The target was the response regulatory domain of the Escherichia coli sensor histidine kinase RcsC.

Target sequence (residues cited without a prefix): MILVVDDHPINRRLLADQLGSLGYQCKTANDGVDALNVLSKNHIDIVLSDVNMPNMDGYRLTQRIRQLGLTLPVIGVTANALAEEKQRCLESGMDSCLSKPVTLDVIKQTLTLYA

Starting antibody Fv (heavy chain H: and light chain L:, each numbered sequentially): VH: EVQLVESGGGLVQPGGSLRLSCAASGFTLSDYSTNWVRQAPGKGLEWVGEIESKMHGGTTHYAESVKGRFTISRDDSKNSLYLQMNSLKTEDTAVYYCARRPRLVADGGRWRNGEAPWGQGTTVTVSS VL: DIVMTQTPLSLSVTPGQPASISCKSSQSYDYPNYKLYINWVLQKPGQSPQRLIYEASKRDSGVPDRFSGSGSGTDFTLKISRVEAEDVGVYYCMQTADGFTFGQGTKLEIK

Folding the sequences together gives this model.
Amino acid sequence: MILVVDDHPINRRLLADQLGSLGYQCKTANDGVDALNVLSKNHIDIVLSDVNMPNMDGYRLTQRIRQLGLTLPVIGVTANALAEEKQRCLESGMDSCLSKPVTLDVIKQTLTLYA
Amino acid sequence: EVQLVESGGGLVQPGGSLRLSCAASGFTLSDYSTNWVRQAPGKGLEWVGEIESKMHGGTTHYAESVKGRFTISRDDSKNSLYLQMNSLKTEDTAVYYCARRPRLVADGGRWRNGEAPWGQGTTVTVSS
Amino acid sequence: DIVMTQTPLSLSVTPGQPASISCKSSQSYDYPNYKLYINWVLQKPGQSPQRLIYEASKRDSGVPDRFSGSGSGTDFTLKISRVEAEDVGVYYCMQTADGFTFGQGTKLEIK
């Protein structure tokens, strides 16, 4: 079960459709607060989270996941490919960070590493 | 051939309840997100709510105008979708359609779009 | 919250003449994949809605080639190159990414 977290409804839907095409089950959340609620009620194996979100961004979400003692893979998704942004993802406790637009091939390769 | 057929409409008093059904044939309903859409007399189409595919956890979502009063459910053994309508108001008077969200599947670097059937509709009248 | 705004709300067209309907989404302007989730549906008198166009520009099975869709970003257009009597009804643009949201509808009539 993969949790897709993105405040942008089109991006969230597209990522869910990409995961479905690869045969993965998923749930969605629209920000980090919603994501924590989904995590508390469901078994989630991997989190794919947009970095930039209102209320609770992907960095804060990851910090909260790690503070709760959860070690599941958290993969960031960012519009910014700069090395500084990727370093911020890793410093927050994310396992890796993907640049938008995220292609089917990149998703497949990434999820294979954590399966 | 994919089909959706609604039933269960009728006349009901304000504050009453009614359960609508939507029977699917030619496809497995739980593989798709399916929606309820309504149309008041002389008005446009209005989304009521959805139930997501089993792959997406079967999660339900509702329009604000019906949240707390309407409940969507699915019975996989009957390949059927239901809309339980409680605390009905005269504003809920409409023809109710079920409609399948098209499923996008990536294939060979291209997106493919599935069929998007609509039912024939069932009429709900909320009147004293 | 996505709002779809159609113009015009009513068209009266002489048979054989073209028709054009615009649809604008309230979402932010730069969603290059939004068109994947843009449909046009037609509701003929006394019938349920039926899909005409999907992915903003692709005709559904059995839809005549006089119907064409275009657009990107937040602005989408449906065109009928030569209106026929059977084209009467109400046309709706819709998005399918986050529930369904419909435009107000455009009623097409024959003069």

All structures and effects on binding here were a model's estimates, and none was measured.

## Design 1

In a word, the prediction for H:Glu52 to Asp with H:Gly114 to Leu was worse than for the starting design. The shorter acid kept the salt bridge to target Arg13, and H:114 made no lasting contact in either form. Elsewhere, new bonds formed to Arg13 and Cys26, but contacts with Lys27, Ser21 and Leu104 disappeared, perhaps a poor exchange. Neither mutation was kept.

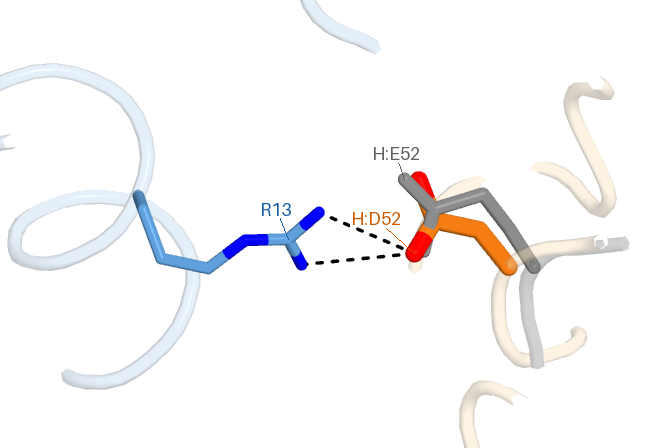
H:Glu52 to Asp beside Arg13, with the old side chain gray, the new one orange and the target blue. The close-ups each come from a single predicted structure, whose polar contacts are dashed; a bond that most other predictions lack is treated as absent in the text.

## Design 2

Under H:Ser33 to Asp and H:Trp111 to Leu, predicted affinity probably went down. H:Asp33 added a salt bridge to Arg13, while the leucine kept Gln18 but traded the tryptophan's contacts with Leu14 and Asp17 for target Leu104. Hydrogen bonds to Lys27 and Ser21 were also lost. The starting design remained the best so far.

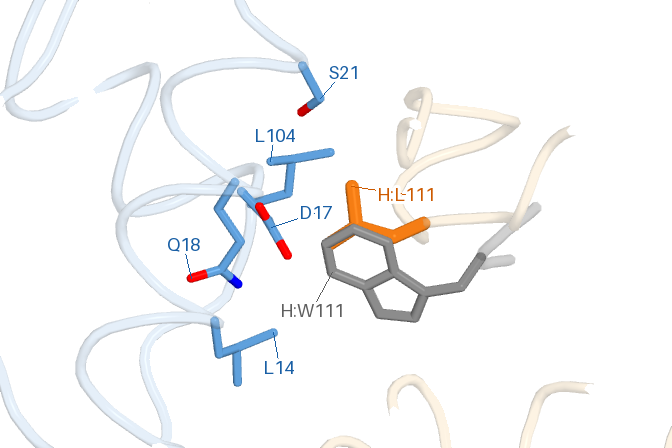
H:Trp111 to Leu among target Leu14, Asp17, Gln18 and Leu104.

## Design 3

The modelled effect of H:Trp111 to Leu with L:Tyr29 to Phe was favorable. The leucine lay against Asp17, Gln18 and Leu104. L:Phe29 reached Ile10, which the tyrosine had not, and L:Ile2 joined it there. Covering this hydrophobic target residue may explain the contrast with Design 2, although that design also differed at H:33. Both mutations were carried forward.

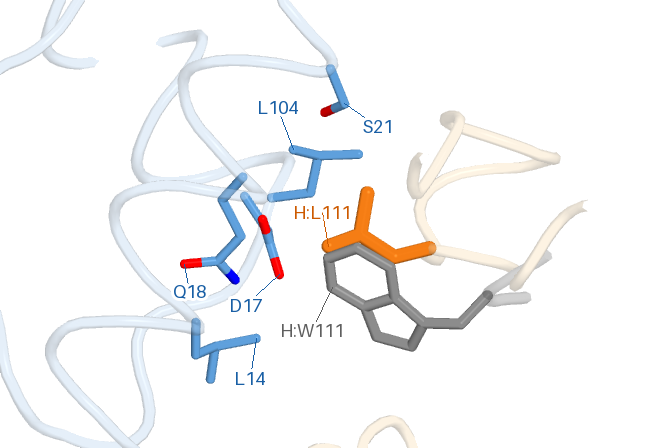
H:Trp111 to Leu with target Leu14, Asp17, Gln18 and Leu104.

## Design 4

Compared with the best design so far, H:Glu50 to Tyr with L:Ala97 to Tyr produced far looser predicted binding. The H:Glu50 salt bridge to Arg13 became a hydrogen bond. L:Tyr97 spread beyond Ile10 onto Pro9 and Arg13, while the heavy chain lost contacts with Tyr24 and Cys26. Either the missing charge or the added bulk could have been responsible, and both mutations were dropped.

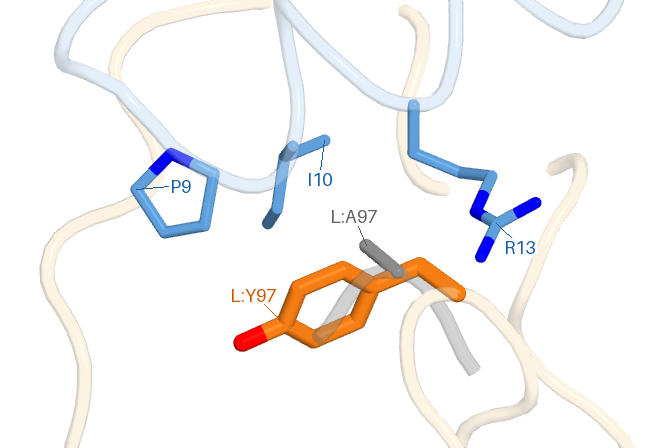
L:Ala97 to Tyr near target Pro9, Ile10 and Arg13.

## Design 5

H:Gly57 to Tyr with L:Tyr34 to Ser greatly weakened computed affinity. H:Tyr57 settled against Met1, Gln25, Cys26 and Lys27, where glycine had made little contact. However, L:Tyr34 had covered His8, Ile10, Asn11 and Leu14, whereas serine only grazed Ile10. The backbone hydrogen bond from H:Met55 to Cys26 also broke. The new ring apparently could not offset these losses, and the pair was discarded.

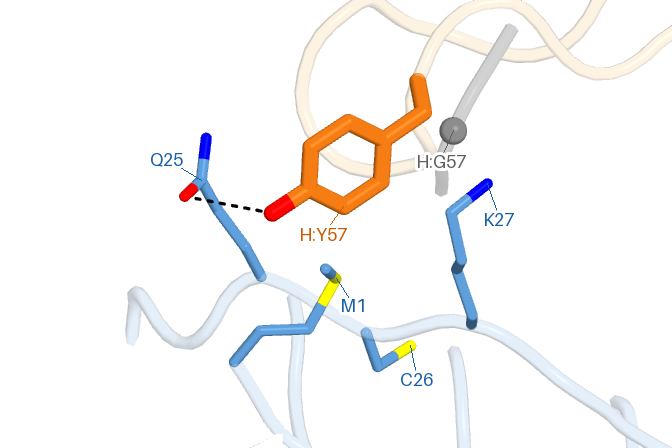
H:Gly57 to Tyr beside target Met1, Gln25, Cys26 and Lys27.

## Design 6

With L:Tyr34 to Ile and L:Tyr37 to Phe, the binder's predicted hold was far weaker. Isoleucine retained only Ile10 from the patch under L:Tyr34. Phenylalanine preserved most of the packing at L:37 but lacked the hydroxyl to hydrogen bond with Asp17. Hydrophobic character alone seemed insufficient for this pair of positions, and both tyrosines stayed.

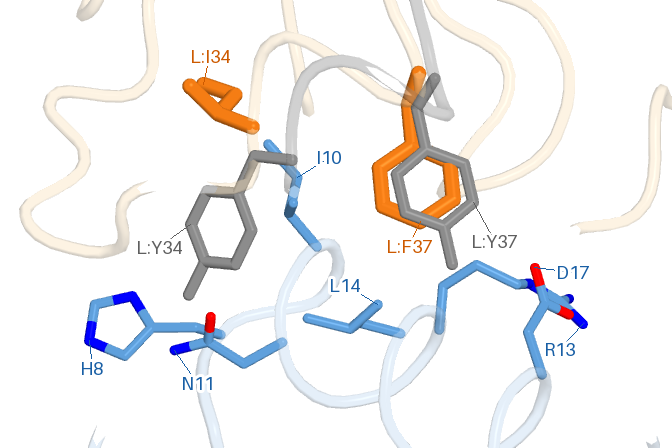
L:Tyr34 to Ile and L:Tyr37 to Phe with target His8, Ile10, Asn11, Arg13, Leu14 and Asp17.

## Design 7

The prediction for H:His56 to Met with H:Gly109 to Asn was, in short, neutral. Methionine still touched Ala16 and Cys26 but gave up the histidine's hydrogen bond to the Ala16 backbone. Asparagine bonded to the backbone of Leu104 and Asp105, which glycine had merely brushed, while H:Glu50 lost its salt bridge. Gains and losses may have cancelled, and neither mutation was retained.

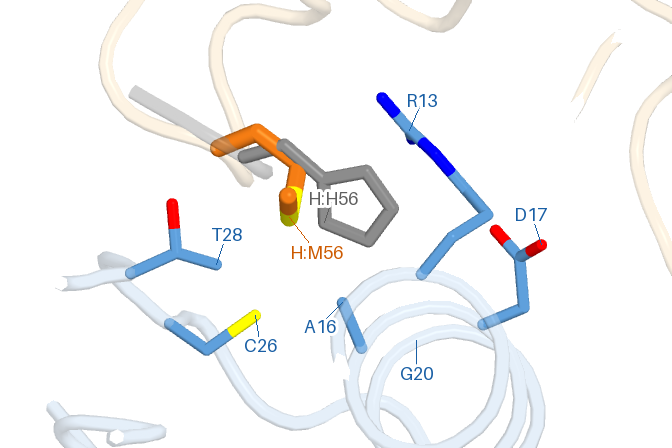
H:His56 to Met near target Ala16 and Cys26.

## Design 8

Under H:Ser33 to Asp and L:Asn33 to Glu, expected affinity went up slightly. H:Asp33 formed a salt bridge to Arg13 from a previously idle position, although H:Glu52 lost its own. L:Glu33 rested on Leu14 as the asparagine had. One acid effectively replaced another at Arg13, so the contacts did not clearly explain the gain. Both mutations were kept.

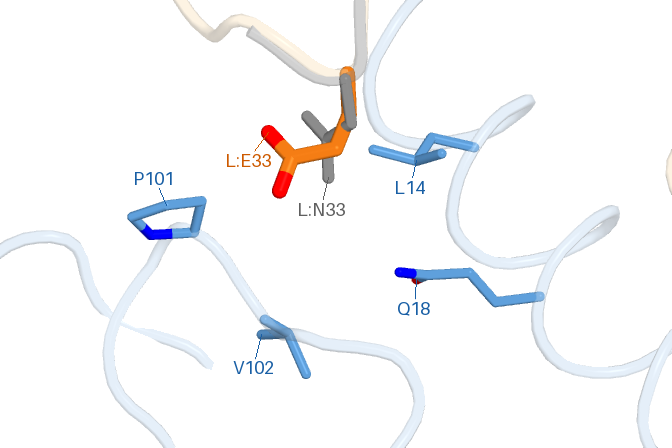
L:Asn33 to Glu beside target Leu14, Gln18 and Pro101.

## Design 9

The effect of H:Ala106 to Lys with L:Tyr34 to Val on modelled binding was detrimental. Lysine leaned on target Leu104 but brought its positive charge close to Lys108. Valine kept Ile10 and Leu14 while losing His8 and the hydrogen bond to Asn11. Repulsion and reduced coverage were both plausible causes, and the pair was set aside.

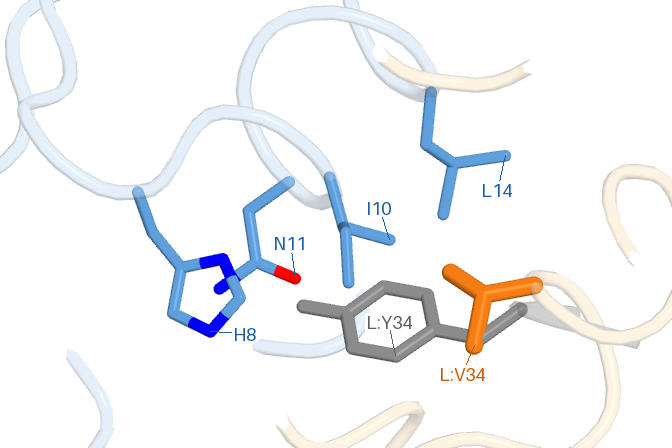
L:Tyr34 to Val with target His8, Ile10, Asn11 and Leu14.

## Design 10

Against the best design so far, H:His56 to Arg with L:Glu33 to Asn produced about equivalent predicted binding. Arginine gave up the histidine's contacts with Ala16 and sat near the similarly charged Arg13, while L:33 stayed on Leu14. The contacts did not reveal why this cost so little. Neither mutation was adopted.

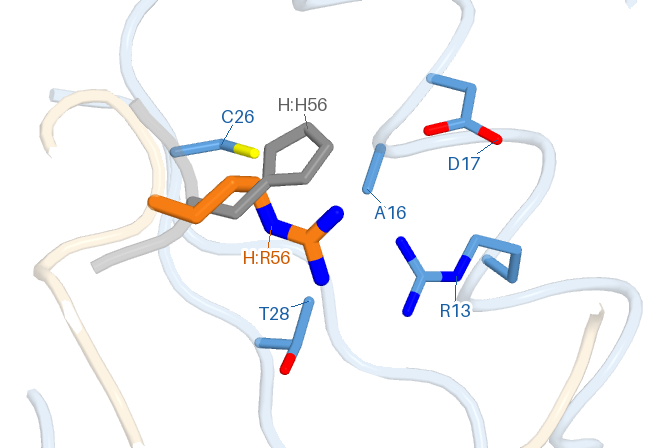
H:His56 to Arg near target Arg13, Ala16 and Asp17.

## Design 11

H:Met55 to Lys with H:Gly109 to Asn slightly improved computed affinity. Lysine stayed on Gln25 and hydrogen bonded to the Gly20 backbone, but lost the methionine's contacts with Tyr24 and Cys26. H:Asn109 nestled against Thr103 and bonded to Leu104 and Asp105, a role suited to an amide that both donates and accepts hydrogen bonds. Design 7 had included it without a net gain, so it could not take sole credit. Both mutations went forward.

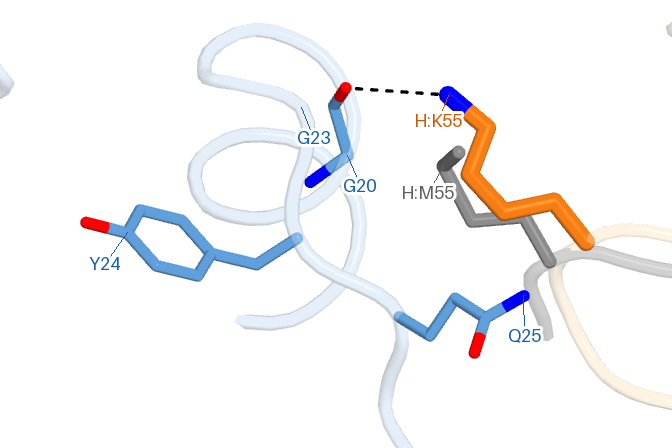
H:Met55 to Lys beside target Gly20, Gly23, Tyr24 and Gln25.

## Design 12

In the variant with H:His56 to Phe and L:Glu33 to Ala, the modelled hold was essentially unchanged. Phenylalanine sat more closely on Ala16 and Cys26 than histidine had, while alanine lost the glutamate's contact with Pro101. These changes may have balanced, or each may have mattered little. The best design so far stood.

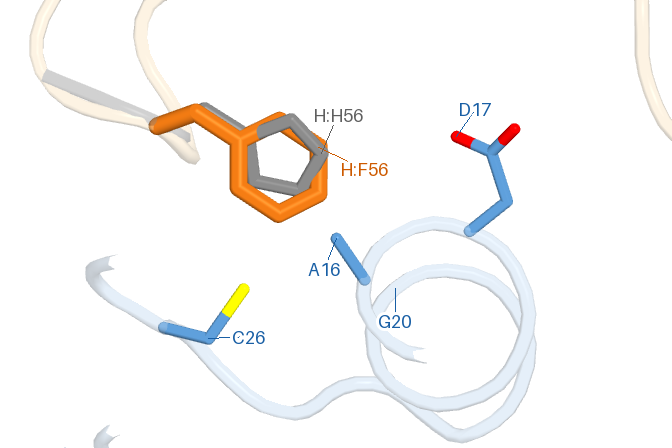
H:His56 to Phe with target Ala16, Asp17, Gly20 and Cys26.

## Design 13

Put briefly, H:Asn109 to Ser with L:Tyr34 to Gly was predicted to be far worse. Serine lost the hydrogen bonds to Leu104 and Asp105, and glycine abandoned Ile10, Asn11 and Leu14. L:Tyr31 picked up part of that patch, apparently not enough. Two separate regions had lost contacts at once, and neither mutation was kept.

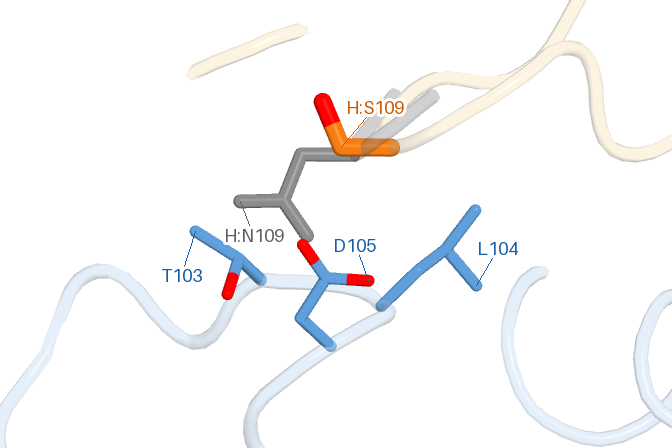
H:Asn109 to Ser beside target Thr103, Leu104 and Asp105.

## Design 14

Under H:Asp33 to Tyr and H:Leu111 to Trp, predicted affinity fell sharply. Tyrosine touched and hydrogen bonded to Arg13 but could not pair with its charge. Tryptophan kept Leu104 and bonded to Asp105, leaving Asp17 and Gln18, and H:Leu104 also lost Asp17. The larger rings may have disturbed the fit along this target helix. Both were rejected.

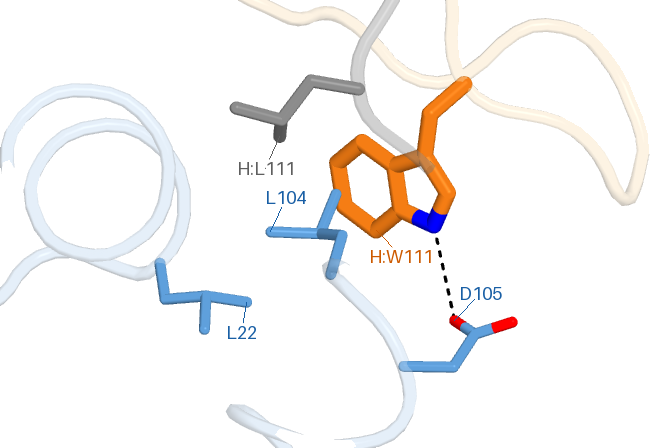
H:Leu111 to Trp near target Leu22, Leu104 and Asp105, with the old binder laid onto the new pose.

## Design 15

The computed effect of H:His56 to Arg with H:Ala106 to Pro was slightly favorable. Both old residues had only skimmed the target. Arginine again lay near Arg13 but, unlike in Design 10, formed a salt bridge to Asp17. Proline rested on Ser21 and may also have stiffened its loop. Their contributions could not be separated, and both were carried forward.

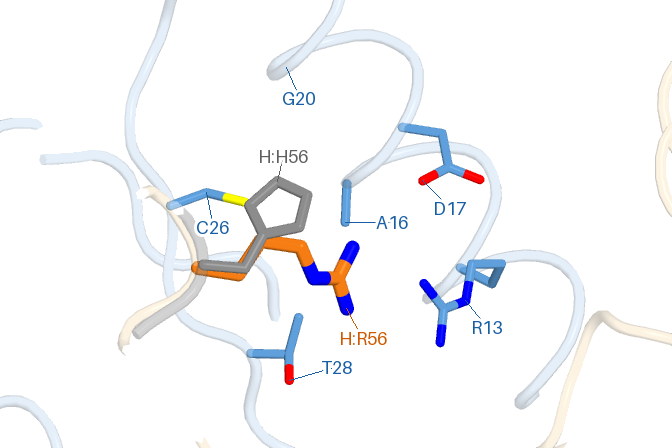
H:His56 to Arg among target Arg13, Ala16, Asp17 and Gly20.

## Design 16

Relative to the best design so far, H:Arg56 to Met with L:Ala97 to Gln gave similar predicted binding. Methionine exchanged the Asp17 salt bridge for contact with Ala16, and glutamine extended from Ile10 to Arg13. Other charges appeared to compensate, as H:Arg101 paired with Asp17 and L:Asp98 replaced H:Glu50 at Arg13. Neither mutation was retained.

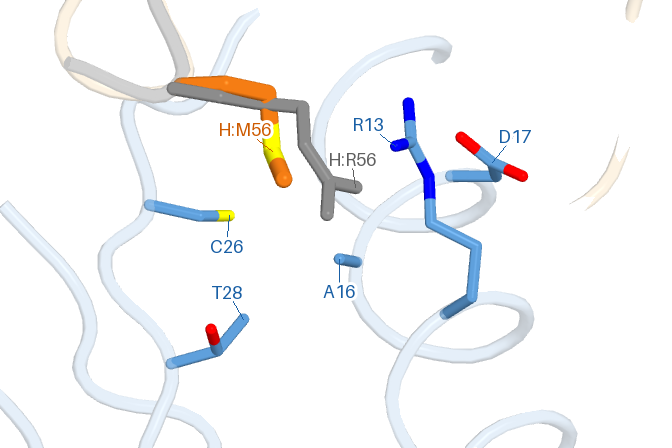
H:Arg56 to Met beside target Arg13, Ala16 and Asp17.

## Design 17

H:Lys55 to Ser with H:Arg101 to Glu left expected affinity about as it was. Serine lost Gln25 but kept the backbone hydrogen bond to Cys26. Glutamate turned a like-charge encounter with Arg13 into a salt bridge, yet H:Glu50 lost its own, suggesting that the acids competed for one arginine. The pair was not adopted.

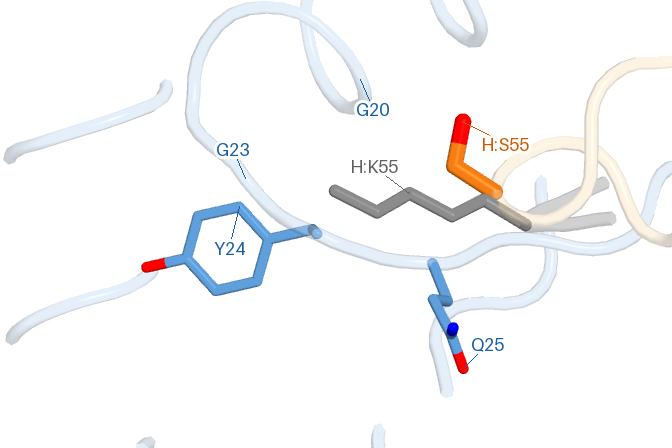
H:Lys55 to Ser with target Gly20, Gly23, Tyr24 and Gln25.

## The best design and what the target favored

Design 15 ranked highest, with far better predicted binding than the start. It carried H:Ser33 to Asp, H:Met55 to Lys, H:His56 to Arg, H:Ala106 to Pro, H:Gly109 to Asn, H:Trp111 to Leu, L:Tyr29 to Phe and L:Asn33 to Glu.

Final sequence: VH: EVQLVESGGGLVQPGGSLRLSCAASGFTLSDYDTNWVRQAPGKGLEWVGEIESKKRGGTTHYAESVKGRFTISRDDSKNSLYLQMNSLKTEDTAVYYCARRPRLVPDGNRLRNGEAPWGQGTTVTVSS VL: DIVMTQTPLSLSVTPGQPASISCKSSQSFDYPEYKLYINWVLQKPGQSPQRLIYEASKRDSGVPDRFSGSGSGTDFTLKISRVEAEDVGVYYCMQTADGFTFGQGTKLEIK

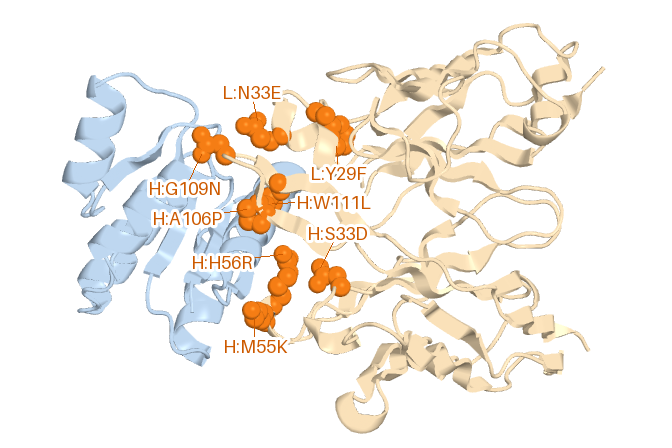
The final complex, with the target pale blue, the binder pale orange and side chains that differ from the start as orange spheres.

Because mutations came in pairs, preferences at single positions remained inferences. The predictions most consistently favored aromatic cover of the helix bearing target Ile10 and Leu14. L:Phe29 lay on Ile10, while L:Tyr34 and L:Tyr37 combined packing with hydrogen bonds to Asn11 and Asp17, respectively. Every design that replaced L:Tyr34 fared worse.

On the heavy chain, the predictions favored acids at H:33 and H:50 facing Arg13, leucine at H:111 against Asp17, Gln18 and Leu104, and asparagine at H:109 bonding to Leu104 and Asp105. Proline suited H:106, while H:55, H:56 and L:33 tolerated varied side chains.

The predictions argued against shrinking L:Tyr34, removing the L:Tyr37 hydroxyl, replacing the acids at Arg13 with tyrosine, or placing a positive charge near target Lys108. A further acid at Arg13 brought no evident benefit, and bulky rings at H:57 or L:97 did not make up for contacts lost elsewhere.